# Designing an antibody Fv against a MarR family regulator

The target is a MarR family transcriptional regulator from Streptomycetaceae.

Target sequence: MTLNQEECELLRLISLAAEPVAMSDFFHGIHPPNFPRSAAADDPDREAWVELQLGLYRASISLWKADLVRIVQPANGERPDLVEITDTGRTALA

Starting Fv, numbered sequentially along each chain: VH: EVQLVQSGAEVKKPGESLKISCKGSGYGFPDYYVGWVRQMPGKGLEWMGFIGLGNGNTNYAPSFQGQVTISADKSISTAYLQWSSLKASDTAMYYCARIFVLGPILLPISWGQGTLVTVSS VL: DIQMTQSPSSLSASVGDRVTITCRASQSISKYLAWYQQKPGKAPKLLIYAASSLESGVPSRFSGSGSGTDFTLTISSLQPEDFATYYCQQTVTTPTTFGQGTKVEIK

All structures here are computer models, and every effect on binding is predicted from them rather than measured.

## Trial 1

Problem: What does VH L107I, in CDR-H3, do to the starting design?

Solution: The modelled interaction gets weaker. Isoleucine moves the side-chain branch closer to the backbone, but neither version docks reliably, so contacts cannot explain the loss. The starting Fv remains the working design.

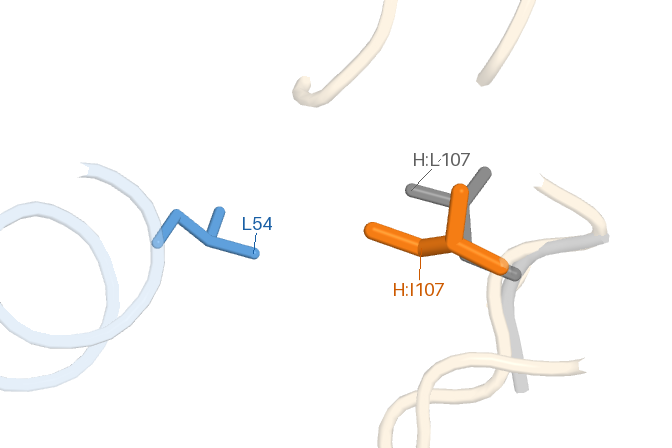
VH L107I near target Leu54, with the old binder laid onto the new pose; the old side chain is gray, the new one orange and the target blue. These views use one predicted model apiece and draw its polar contacts as dashes; the text counts only contacts that most of the models share.

## Trial 2

Problem: VL E55F trades an acid for an aromatic ring in CDR-L2. What follows?

Solution: The edit weakens the modelled interaction and is dropped. The Fv lacks a dependable pose with either residue, leaving the cause open.

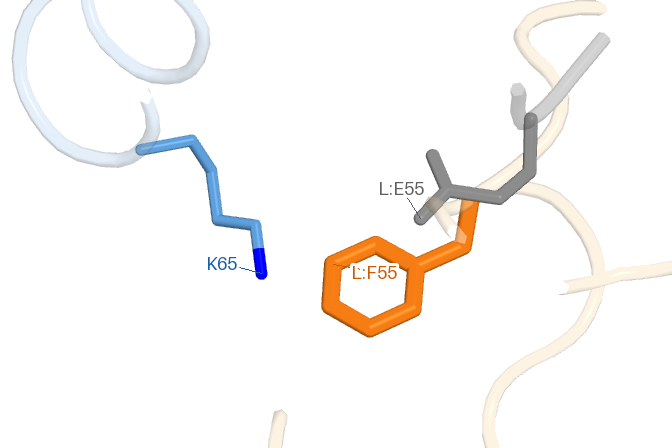
VL E55F with target Lys65.

## Trial 3

Problem: Does the longer polar side chain of VL S30Q, in CDR-L1, matter?

Solution: The modelled interaction is essentially unchanged. Gln30 grazes target Val50, where the serine version had no settled placement, but that touch appears to add little. Ser30 stays.

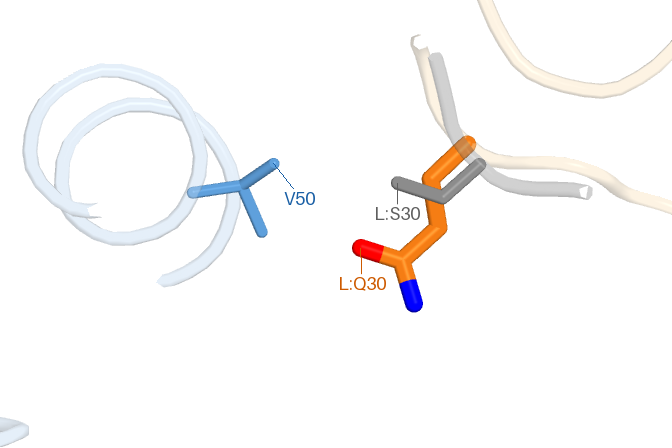
VL S30Q with target Val50.

## Trial 4

Problem: How does VH D31N + Y33S + F100L with VL T94I fare, spanning CDR-H1, H3 and L3?

Solution: The modelled interaction gets stronger, and this becomes the working design. The Fv now has a defined pose. VH Asn31 lies against target Ile71 and Val72, VH Leu100 meets the hydrophobic target pair Ile61 and Trp64, and VH Ser33 brushes target Pro74, Ala75 and Asp81. VL Ile94 makes no lasting contact. Replacing two rings with smaller side chains may let the loops approach, though no single edit can take the credit.

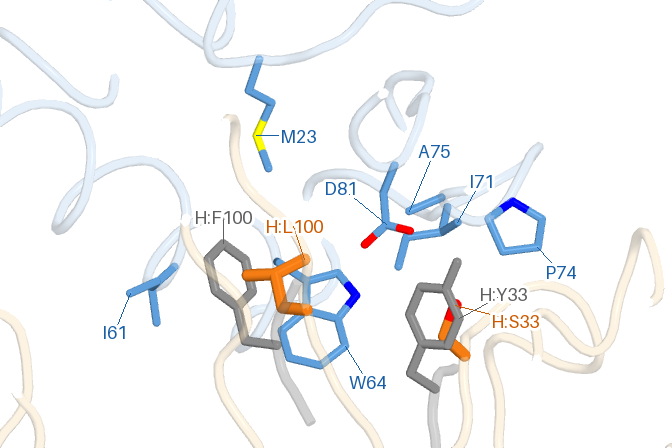
VH F100L and Y33S with target Met23, Ile61, Trp64, Ile71, Pro74, Ala75 and Asp81.

## Trial 5

Problem: What happens when VH L53P puts a proline in CDR-H2?

Solution: A stronger modelled interaction results, and Pro53 is kept. Leu53 only skimmed target Pro74, and proline has no persistent contact, so the benefit is probably indirect, perhaps through a stiffer loop. VH Tyr32 gains a hydrogen bond to target Trp64 and packs against it and Ile71. Meanwhile VH Asn55, Leu100 and Leu102 lose packing with target Pro74, Ile61 and Met23, respectively.

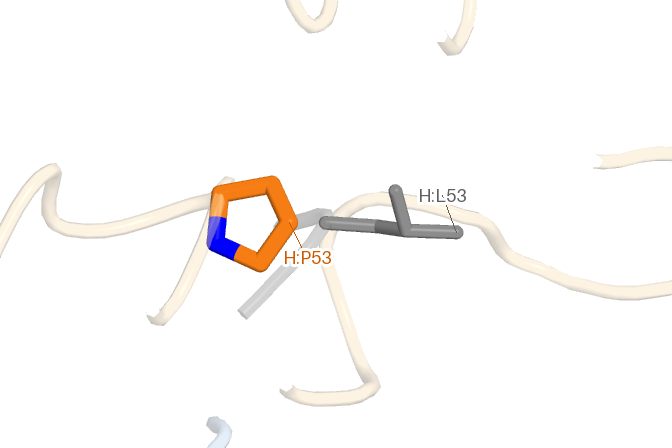
VH L53P, with no target residue close enough to draw.

## Trial 6

Problem: VH S33Y + L100F restores the original rings in CDR-H1 and H3. What is the effect?

Solution: The modelled interaction gets much weaker, and the pair is rejected. Ser33 sat lightly by target Pro74 and Ala75, and Leu100 rested on target Trp64. With the rings back, no reliable pose remains. At least one site seems short of room, but we cannot tell which.

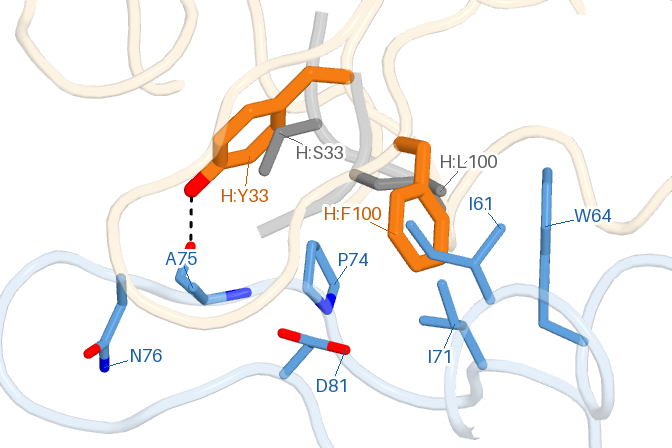
VH L100F and S33Y with target Ile61, Trp64, Ile71, Pro74, Ala75, Asn76 and Asp81.

## Trial 7

Problem: How does CDR-H3 respond to the charge introduced by VH G103D?

Solution: The modelled interaction weakens, so Gly103 stays. Glycine just reached target Ser24 and Pro80, whereas aspartate packs against Pro80. VL Tyr49 picks up target Tyr57, but VH Leu102 loses target Ile61. The loop may need glycine's flexibility, or an acid may be unwelcome near target Asp81.

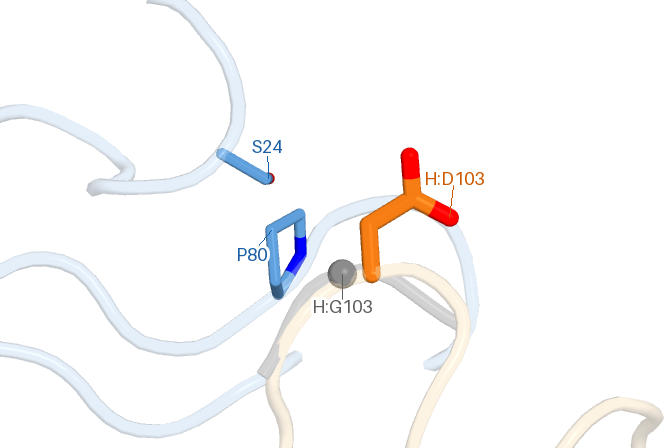
VH G103D with target Ser24 and Pro80.

## Trial 8

Problem: What comes of VH L100G + G103E with VL Y32G + S52Y, across CDR-H3, L1 and L2?

Solution: This set leaves the modelled interaction far weaker and is discarded. The docking becomes uncertain. The new glycines remove the side chains that joined VH Leu100 to target Trp64 and VL Tyr32 to target Leu54 and Tyr57. VH position 103 again receives an acid, while VL Ser52 had no stable contact to lose. Lost hydrophobic packing is a plausible cause, though the edits are not separated.

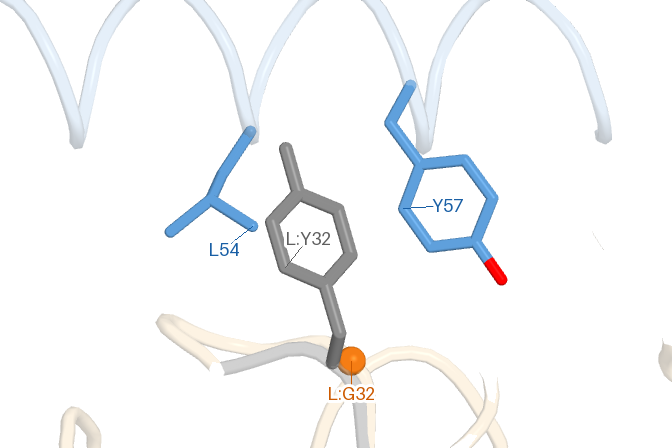
VL Y32G with target Leu54 and Tyr57, the variant laid onto the earlier design's pose.

## Trial 9

Problem: Where does VH P30T + S33Y + G54S + L100F, touching all three VH loops, lead?

Solution: It leads to a much weaker modelled interaction, and the working design stands. Pro30 and Gly54 had only glancing contact with target Pro74, and now the whole pose is in doubt. Tyr33 and Phe100 did comparable damage by themselves in trial 6, so we learn little about Thr30 or Ser54.

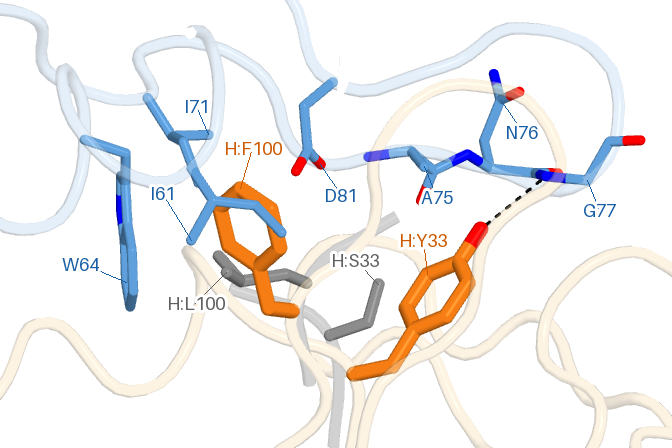
VH L100F and S33Y with target Ile61, Trp64, Ile71, Ala75, Asn76, Gly77 and Asp81.

## Trial 10

Problem: VH Y32F with VL Y49F removes one hydroxyl in CDR-H1 and another in the VL framework. Does it matter?

Solution: The modelled interaction gets weaker, and both tyrosines stay. VH Phe32 still packs against target Trp64 and Ile71 but loses the hydrogen bond to Trp64. VL Phe49 adds target Tyr57 and Arg58 to its Ile61 contact, and VL Ser53 also settles against Arg58. The missing hydrogen bond may outweigh this extra packing.

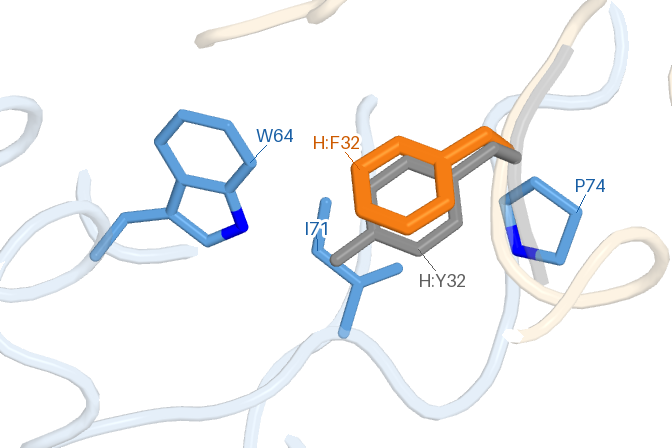
VH Y32F with target Trp64, Ile71 and Pro74.

## Trial 11

Problem: What do VH N55Y + L100I + L107V and VL S53M do in CDR-H2, H3 and L2?

Solution: Together they weaken the modelled interaction, and none is kept. VH Asn55 hydrogen-bonded to the backbone of target Pro74 and Ala75; tyrosine instead bonds to Gln73 and lies against it and Pro74. VH Ile100 holds target Trp64 and adds Ile71, while VL Met53 presses closer to target Arg58. VH Val107 gives up leucine's faint contact with target Tyr57 and Ile61. Perhaps the backbone bonds were worth more than the new packing.

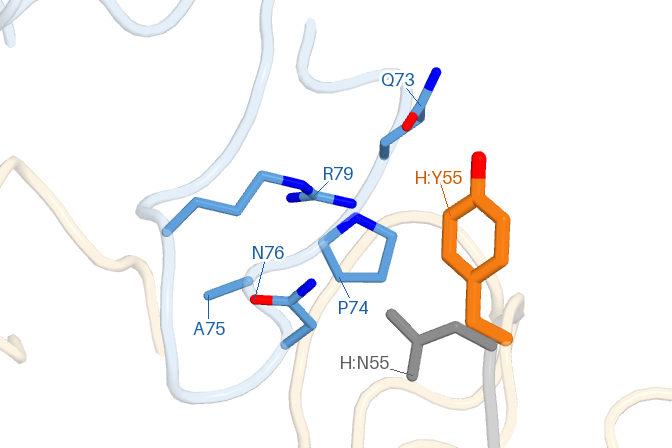
VH N55Y with target Gln73, Pro74, Ala75, Asn76 and Arg79.

## Trial 12

Problem: What if VH L102G, in CDR-H3, accompanies the framework edit VL Y49F?

Solution: The modelled interaction becomes far weaker, so both are dropped. VH Leu102 covered target Tyr57 and Ile61, and VL Tyr49 also met Ile61; the variant finds no convincing pose. Since Phe49 allowed docking in trial 10, removing leucine's hydrophobic side chain is the likelier cause.

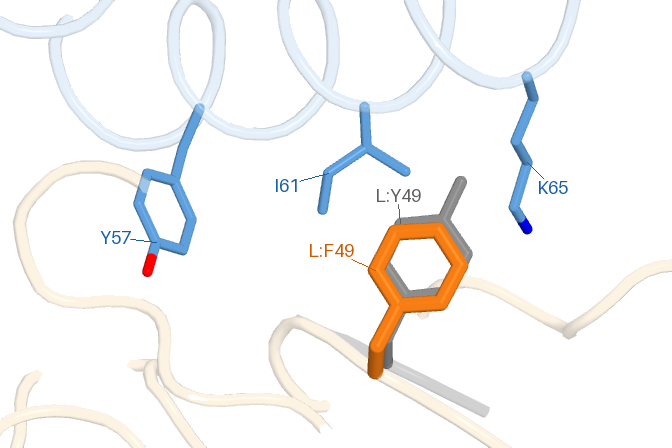
VL Y49F with target Tyr57, Ile61 and Lys65.

## Trial 13

Problem: How does VH Y32Q + G52L + I105M + L107I, spread over the three VH loops, compare?

Solution: Its modelled interaction is weaker, and it is set aside. The pose shifts. VH Gln32 stays against target Trp64, bonding to its backbone and to Asp67, but leaves Ile71. VH Leu52 covers target Ile71, Val72 and Pro74, where glycine only grazed Pro74. VH Met105 keeps target Tyr57, and VH Ile107 only brushes target Ile61.

VH Gly28 and Asn31 gain contacts too, but VL Lys31 loses its salt bridge to target Glu51, and VL Tyr32 loses target Leu54. The VH gains seem to come at VL's expense.

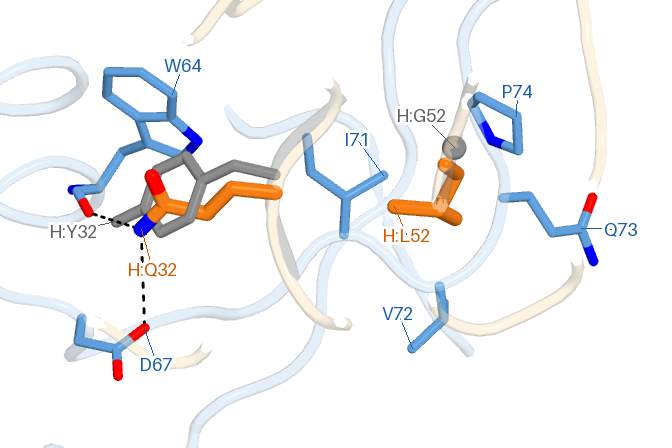
VH Y32Q and G52L with target Trp64, Asp67, Ile71, Val72, Gln73 and Pro74, the old binder laid onto the new pose.

## Trial 14

Problem: VH N59K + I105K places lysines in CDR-H2 and H3. What results?

Solution: The pair strengthens the modelled interaction and joins the working design. Lys59 reaches target Gly77, where asparagine had no lasting contact. Lys105 lies against target Tyr57 as isoleucine did. VH Asn55 gains target Asn76, VL Tyr49 gains target Lys65, and the VL Ala50 backbone bonds to target Arg58, although VH Val101 leaves target Pro80. Positive charge may suit this acidic target, but neither lysine shows a salt bridge.

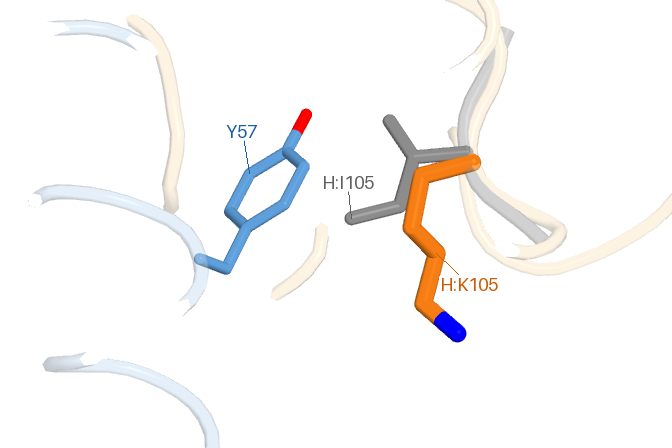
VH I105K with target Tyr57.

## Trial 15

Problem: What does VL S53N change in CDR-L2?

Solution: The modelled interaction holds about level, and Ser53 stays. Both residues hydrogen-bond to target Arg58. Asparagine also packs against it, and VH Phe50 gains target Ala75, with no clear benefit. Either small polar side chain seems adequate.

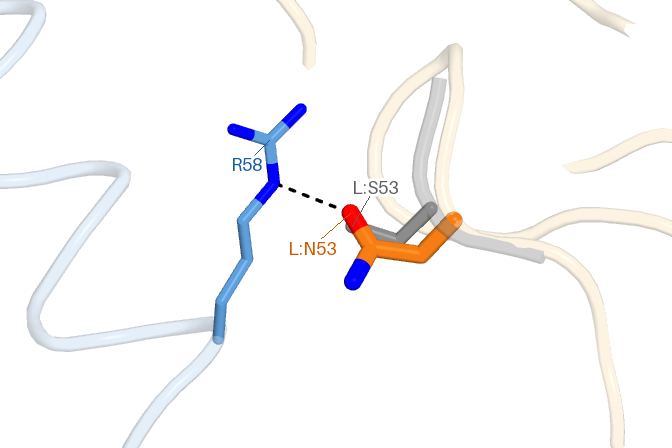
VL S53N with target Arg58.

## Trial 16

Problem: How do the three VH loops take N31F + G52T + G103E + K105H?

Solution: The modelled interaction gets far weaker, and the set is rejected. Phe31 keeps asparagine's contacts with target Ile71 and Val72, His105 stays on target Tyr57, and Glu103 packs against target Ser24. Thr52 sits closer to target Pro74 than glycine did and bonds to the Ala75 backbone. Nearby, VH Asn55 loses its backbone bonds to both residues and its contact with target Asn76. Crowding there may contribute, as may the acid at VH position 103.

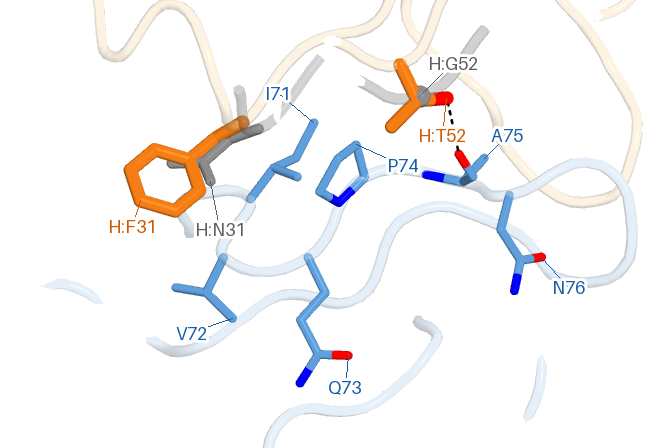
VH N31F and G52T with target Ile71, Val72, Gln73, Pro74, Ala75 and Asn76.

## Trial 17

Problem: What is the effect of VH P30T + I99V with VL E55D + T91A, in CDR-H1, H3, L2 and L3?

Solution: The modelled interaction gets stronger, and all four edits are kept. Their own contacts hardly change. VL Asp55 preserves the salt bridge to target Lys65, while VH Thr30, VH Val99 and VL Ala91 still skim target Pro74, Asp81 and Tyr57, respectively.

Elsewhere, VH Ser33 bonds to the target Ala75 backbone, and VH Phe50 packs against Ala75 and Gly77. VH Asn31 loses packing with target Ile71 and Val72, and VH Asn55 loses its bond to the target Pro74 backbone. A subtle reseating may explain the gain.

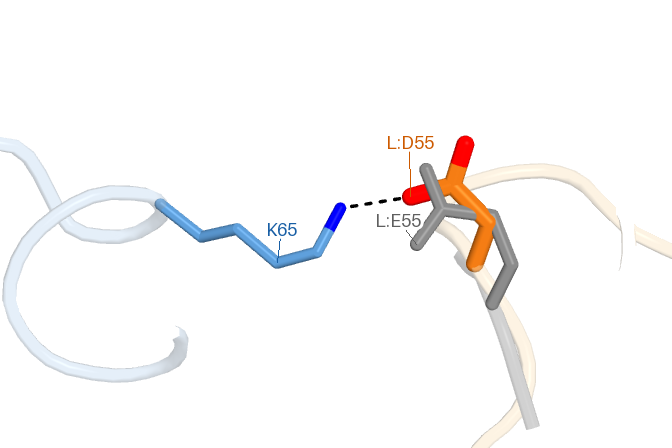
VL E55D with target Lys65.

## What this target wants

The design from trial 17 is the best overall, with a confidently modelled interface and far stronger predicted binding than the start.

Final sequences: VH: EVQLVQSGAEVKKPGESLKISCKGSGYGFTNYSVGWVRQMPGKGLEWMGFIGPGNGNTKYAPSFQGQVTISADKSISTAYLQWSSLKASDTAMYYCARVLVLGPKLLPISWGQGTLVTVSS VL: DIQMTQSPSSLSASVGDRVTITCRASQSISKYLAWYQQKPGKAPKLLIYAASSLDSGVPSRFSGSGSGTDFTLTISSLQPEDFATYYCQQAVTIPTTFGQGTKVEIK

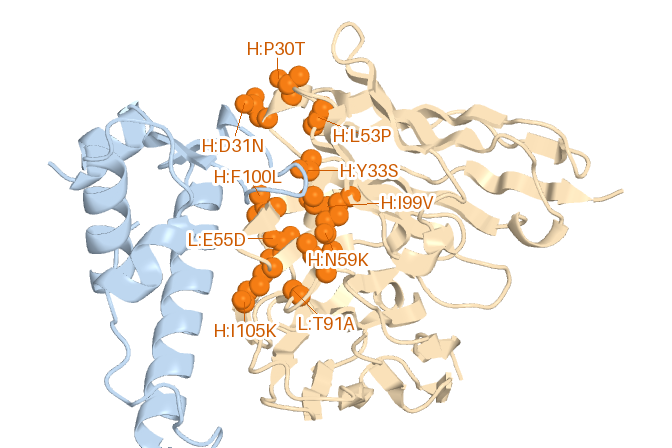
The whole final complex, with the target pale blue, the binder pale orange and side chains that differ from the start as orange spheres.

The predictions favor hydrophobic cover for the target's helical face at Leu54, Tyr57, Ile61 and Trp64. VH Leu100, Leu102 and Ile109 supply it, along with VL Tyr32, VL Tyr49 and the long side chain of VH Lys105. Tyrosine suits VH position 32, offering Trp64 both a ring and a hydrogen bond.

The surrounding charges are met by complementary partners: VL Lys31 for target Glu51, an acid at VL position 55 and VL Ser56 for target Lys65, and VL Ser52 and Ser53 for target Arg58.

Along the target's strand and loop, the models favor backbone hydrogen bonds: VH Asn31 to Ile71, VH Ser33 to Ala75 and VH Val101 to Asp81. VH Phe50 and Lys59 pack against this loop, with Pro53 possibly shaping CDR-H2.

The predictions argue against an acid at VH position 103 and against pairing Tyr33 with Phe100 in VH. Less directly, since these edits came in groups, they discourage enlarging VH Gly52, replacing VH Tyr32, or cutting the hydrophobic contact residues back to glycine.